# Tuning a minibinder against a clostridial YlbF family regulator

The target was a YlbF family regulator from Clostridia, or possibly one domain of it: MNYDALRALEQSLRDSREVLEYKRLKELVEENETTRALIKEHKRLQMLVQMSSMAGQRVPEEEMQRFQQISSLLYAGTDTSRYLVAEMRLQQVMADIYNAINQASGLSLELPGLS

The starting design was a 94-residue minibinder: MDYEEFKRRMRKKIEKLREKLEEFKKDEDVSLFTLAFLYEAVYSAQQALIAFMAQHSANGGFSSDEEEILDEFLEEFKELLDEVMELLERRLEQ

The site was mostly helical. The binder's second helix ran from the target's Tyr75, Ser71 and Phe67 across to Gln46, Gln50, Ser53 and Met54. Its third helix lay along the target's Val85, Met88, Arg89, Gln92 and Asp96.

All structures and binding effects here were computed, not measured in a laboratory. Each mutant was compared with the parent sequence, meaning the best design up to that point.

## 1. Phenylalanine in place of Ala48

Ala48, on the binder's second helix, only grazed the target's Ser53 and Met54. The mutant was expected to bind as well as the parent sequence. The ring rested against the target's Ser53 and Gly56, so there seemed to be room for bulk but little reward for it.

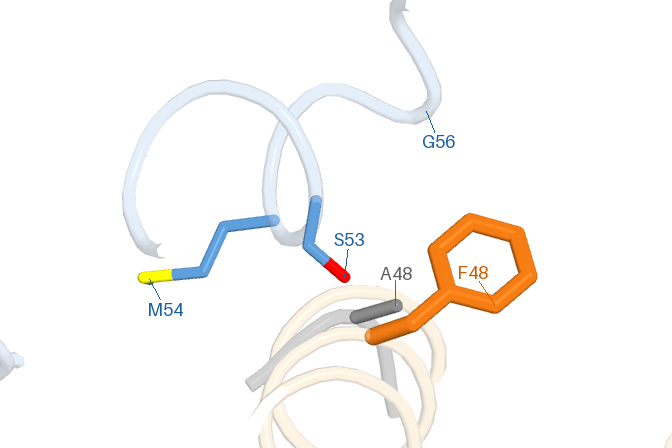
Phenylalanine in place of Ala48 near the target's Ser53, Met54 and Gly56, with the old side chain gray, the new one orange and target residues blue. Each close-up shows one of several predicted models, with close polar atoms joined by dashes; a bond that most other predictions lack is treated as absent in the text.

## 2. Aspartate in place of Leu81

Leu81, on the binder's third helix, hydrogen-bonded through its backbone to the target's Gln92. Predicted affinity after the mutation stood below the parent's. Aspartate kept that bond and added a side-chain bond to Gln92, but the binder shifted, and its Phe37 left the target's Phe67 and Gln68. Placing a charge in a leucine's spot may have cost more than the new bond repaid.

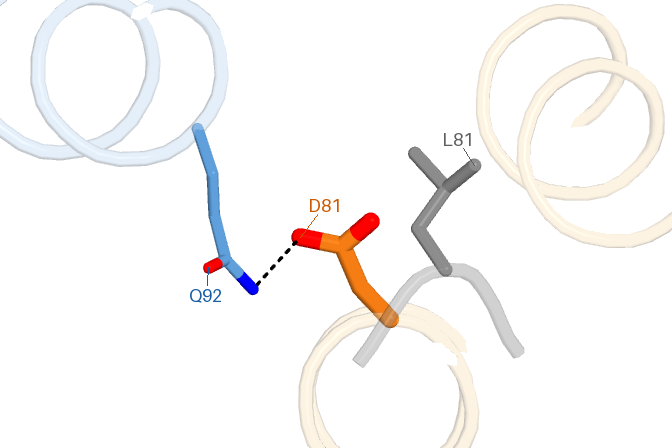
Aspartate in place of Leu81, beside the target's Gln92.

## 3. Tryptophan in place of Leu92

Leu92, near the end of the binder's third helix, sat against the target's Ser81, Arg82 and Val85. With tryptophan, the modelled binder held on far more loosely than the parent. The ring hydrogen-bonded to Ser81 and still touched Arg82 and Val85, but the binder moved, and its Phe33 and Phe37 lost the target's Gln68. Tryptophan was probably too large to fit without disturbing the wider interface.

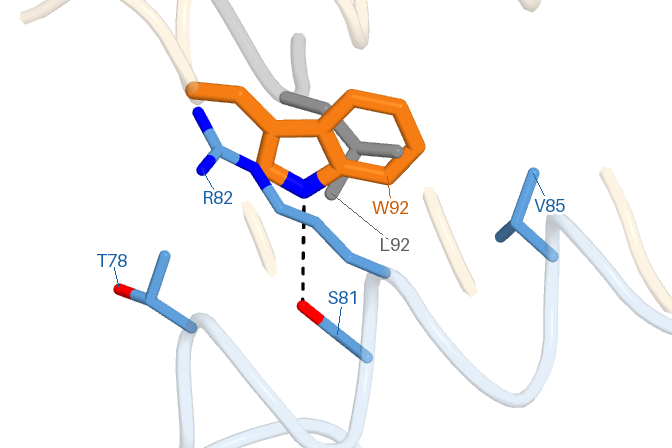
Tryptophan in place of Leu92, with the target's Thr78, Ser81, Arg82 and Val85.

## 4. Alanine in place of Glu40

Glu40, midway along the binder's second helix, hydrogen-bonded to the target's Gln46 and Gln50. Our model estimated that alanine diminished binding. The methyl group scarcely reached Gln46, and nearby contacts rearranged. Glutamine amides are good partners for a carboxylate, and losing that pairing was the likely cost.

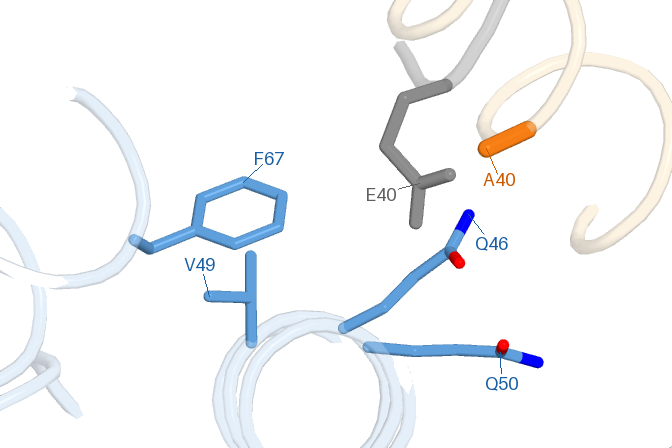
Alanine in place of Glu40, facing the target's Gln46, Val49, Gln50 and Phe67.

## 5. Methionine in place of Lys78

Lys78, on the binder's third helix, formed a salt bridge with the target's Asp96. According to the prediction, the mutant bound worse than the parent. Methionine made only glancing contact with Asp96. It is nearly as long as lysine but uncharged, which suggested that the positive charge mattered.

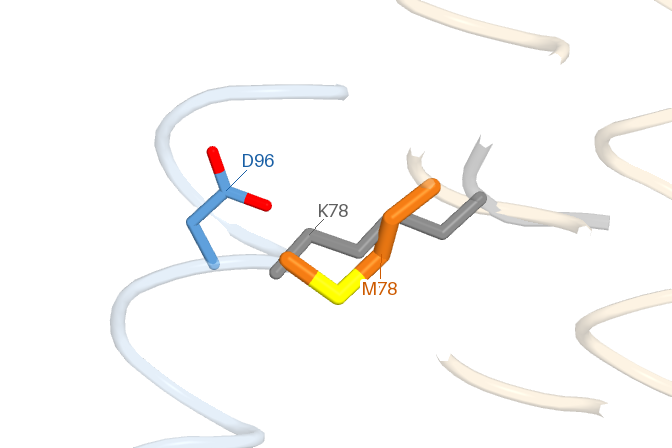
Methionine in place of Lys78, opposite the target's Asp96.

## 6. Tyrosine in place of Phe37

The binder's Phe37, on the second helix, leaned on the target's Phe67 and Gln68. Adding a hydroxyl did not alter predicted binding. Tyrosine hydrogen-bonded to Gln68 and touched the target's Met64 instead of Phe67, apparently an even trade. Phenylalanine stayed.

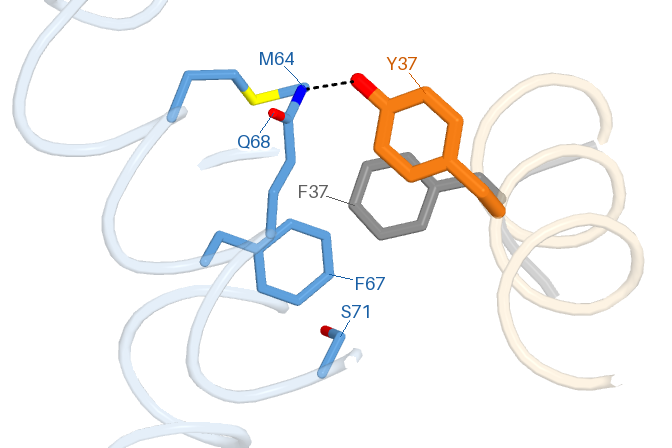
Tyrosine in place of Phe37, among the target's Met64, Phe67, Gln68 and Ser71.

## 7. Phenylalanine in place of Glu40

This mutation swapped the binder's hydrogen-bonding partner for the target's Gln46 and Gln50 for an aromatic ring. The mutant was expected to bind less tightly than the parent. The ring lay against Gln46, Val49 and Gln50 but could not replace the hydrogen bonds. The binder's Tyr39 and Ser44 also lost their bonds to the target's Gln92 and Ser53, respectively. Together with the alanine mutant, this pointed to a need for polar chemistry here.

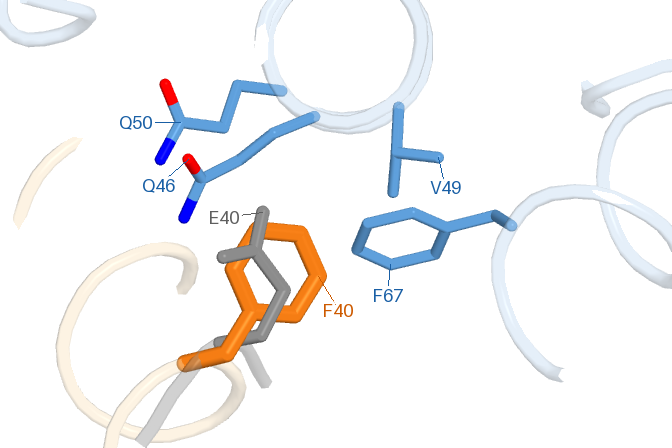
Phenylalanine in place of Glu40, with the target's Gln46, Val49, Gln50 and Phe67.

## 8. Arginine in place of Ala45

Ala45, on the binder's second helix, just brushed the target's Ser53. Computed affinity with arginine fell below the parent's. The new side chain found no lasting partner, while the binder's Ser44 and Gln47 lost the target's Ser53 and Met54, respectively. The long, charged residue may have unsettled its neighbours, though the contacts did not show how.

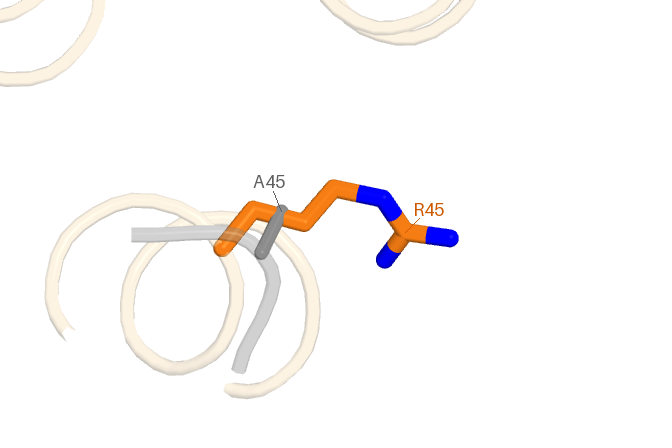
Arginine in place of Ala45, with no target residue close enough to draw.

## 9. Threonine in place of Ser57

The binder's Ser57, late in the second helix, lay at the fringe of the target's Ser108 and Glu110. With threonine, the binder was predicted to hold on about as tightly as the parent. Threonine made no persistent target contact, suggesting that this position contributed little.

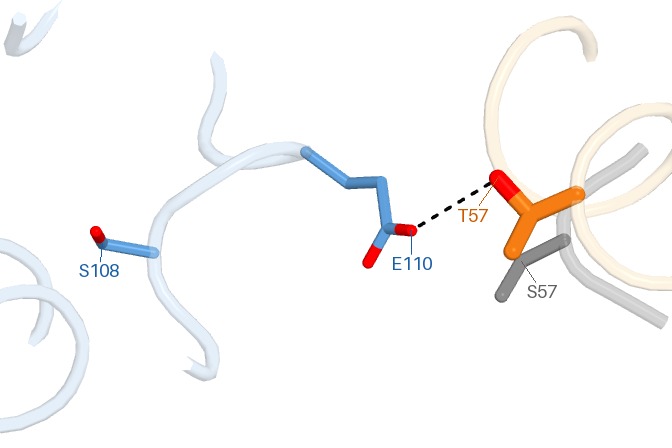
Threonine in place of Ser57, near the target's Ser108 and Glu110.

## 10. Valine in place of Ile50

Ile50, on the binder's second helix, had no consistent contact with the target. Our model estimated that valine left binding unchanged. It touched Ser115, the target's last residue, but a chain end is often mobile and may offer little grip.

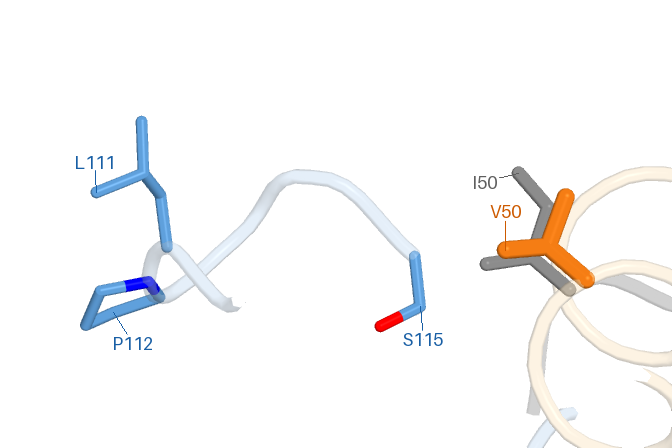
Valine in place of Ile50, near the target's Leu111, Pro112 and Ser115.

## 11. Valine in place of Phe33

Phe33, early in the binder's second helix, spread across the target's Gln68, Ser71, Ser72 and Tyr75. According to the prediction, the mutant bound better than the parent. Valine kept only Ser71 and Tyr75, but the binder's Phe37 now reached Ser71 too. A compact hydrophobic group may have let the helices settle together more comfortably. This mutant became the parent sequence.

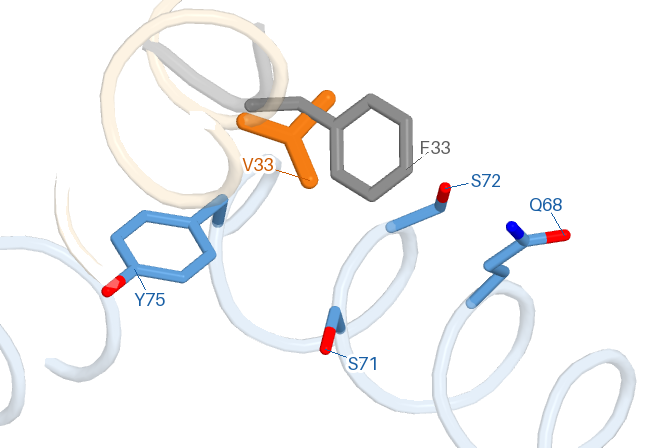
Valine in place of Phe33, against the target's Gln68, Ser71, Ser72 and Tyr75.

## 12. Valine in place of Ile50, with Val33

In the new parent, the binder's Ile50 rested against Glu110 in a target loop. Shortening it to valine made no difference to predicted binding. Valine had no regular target partner, so the Glu110 contact appeared dispensable.

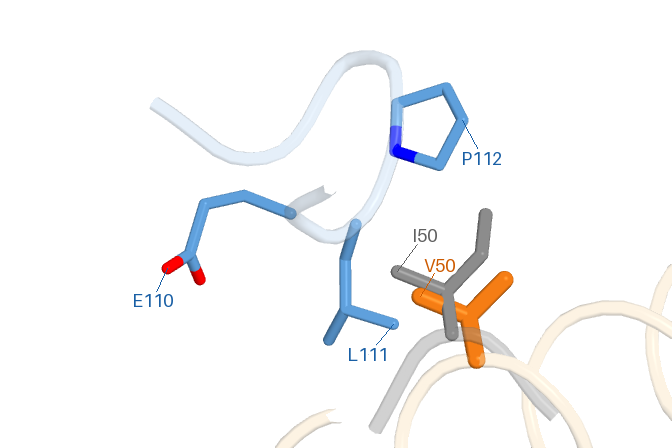
Valine in place of Ile50, near the target's Glu110, Leu111 and Pro112.

## 13. Serine in place of Ala48

The binder's Ala48 still only skimmed the target's Ser53 and Met54. The serine mutant was expected to match the parent in binding. Its hydroxyl bonded to both the backbone and side chain of Ser53. Such bonds may simply replace those made with water, leaving no net gain.

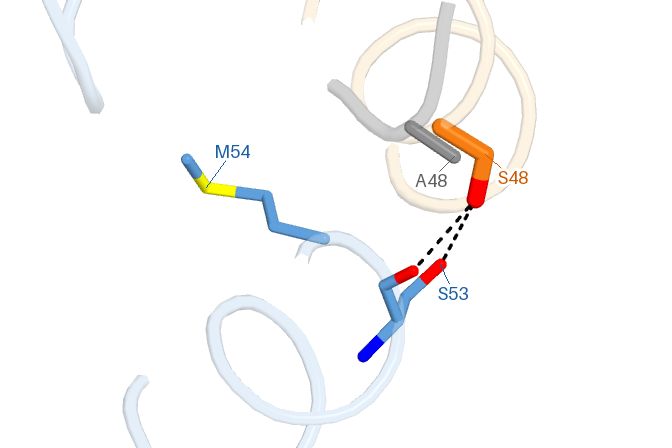
Serine in place of Ala48, beside the target's Ser53 and Met54.

## 14. Aspartate in place of Glu40

In this parent, the binder's Glu40 hydrogen-bonded to the target's Gln46 and Gln50 and also lay against Gln50. Predicted affinity with aspartate stood level with the parent's. The shorter acid kept the Gln46 bond but gave up Gln50, and the binder's Ser44 lost its bond to the target's Ser53. Set beside alanine and phenylalanine, this suggested that a carboxylate reaching Gln46 mattered more than length. Glutamate stayed.

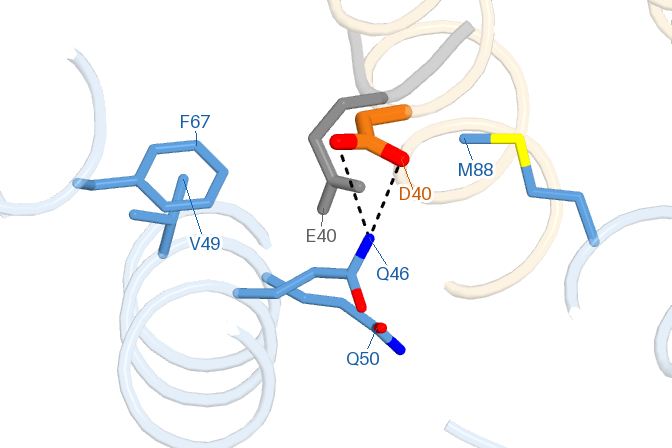
Aspartate in place of Glu40, with the target's Gln46, Val49, Gln50, Phe67 and Met88.

## 15. Arginine in place of Ile50

This mutation put a positive charge where the binder's Ile50 touched the target's Glu110. The modelled binder held on about as tightly as the parent. Arginine formed no salt bridge with Glu110 and only grazed the target's Asn99 and Ser115. As with valine, the position looked too peripheral to matter much.

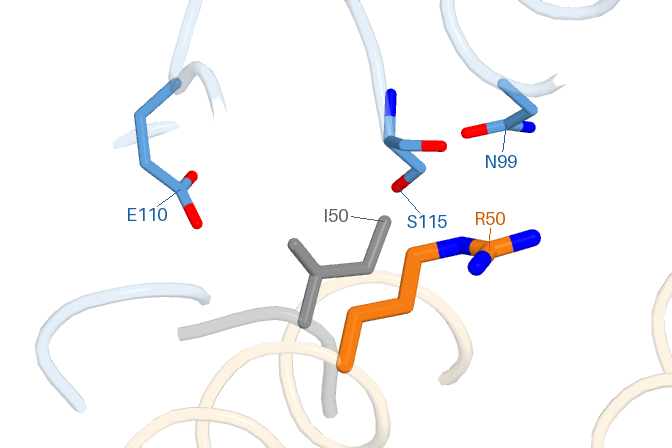
Arginine in place of Ile50, near the target's Asn99, Glu110 and Ser115.

## 16. Leucine in place of Met85

Met85, on the binder's third helix, nestled among the target's Val85, Met88, Arg89 and Gln92. Our model estimated that leucine boosted binding. It kept all but Val85. Elsewhere, the binder's Val33 gained the target's Ser72, while its Leu81 lost the backbone bond to Gln92. The contacts did not clearly explain the gain, though leucine favors helices and has less flexibility to lose on binding. This mutation was kept.

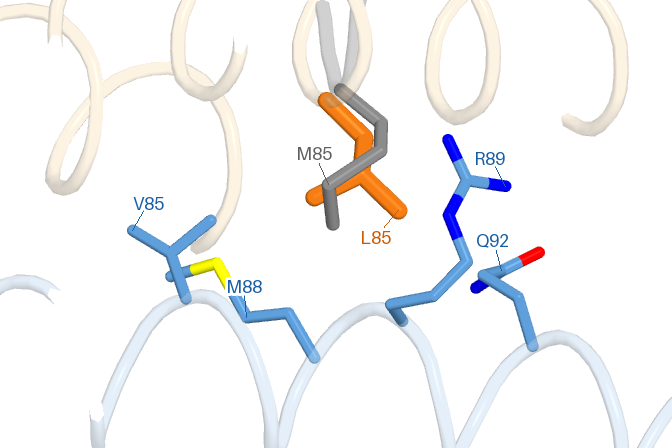
Leucine in place of Met85, among the target's Val85, Met88, Arg89 and Gln92.

## What this target wants from a binder

The best design carried valine in place of Phe33 and leucine in place of Met85, and was predicted to bind better than the start, with a confidently modelled interface.

Its sequence was: MDYEEFKRRMRKKIEKLREKLEEFKKDEDVSLVTLAFLYEAVYSAQQALIAFMAQHSANGGFSSDEEEILDEFLEEFKELLDEVLELLERRLEQ

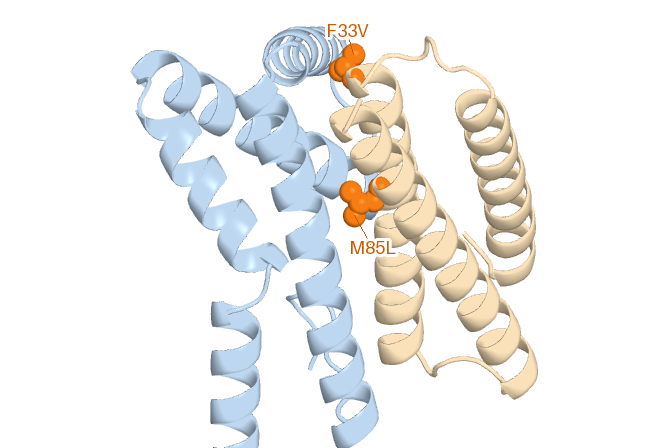
The final complex, with the target pale blue, the binder pale orange and the side chains changed from the start as orange spheres.

The predictions favored moderately sized hydrophobic side chains on both contact helices. Binder position 33 did better with valine against the target's Ser71 and Tyr75, and position 85 with leucine against Met88, Arg89 and Gln92. Leucine was also preferred to the alternatives tried at 81 and 92, while either phenylalanine or tyrosine served at 37.

They also favored an acid at binder position 40, facing the target's Gln46, and lysine at 78, facing Asp96. Other final contacts, including the binder's Tyr39 with the target's Gln92 and its Glu89 with Arg89, were never tested by mutation.

Binder positions 48, 50 and 57 tolerated the changes tried without predicted benefit. The models argued against nonpolar replacements at 40 or 78, aspartate at 81, arginine at 45 and, most strongly, tryptophan at 92. Added contacts alone were a poor guide, as both retained mutations left the mutated residue touching less of the target.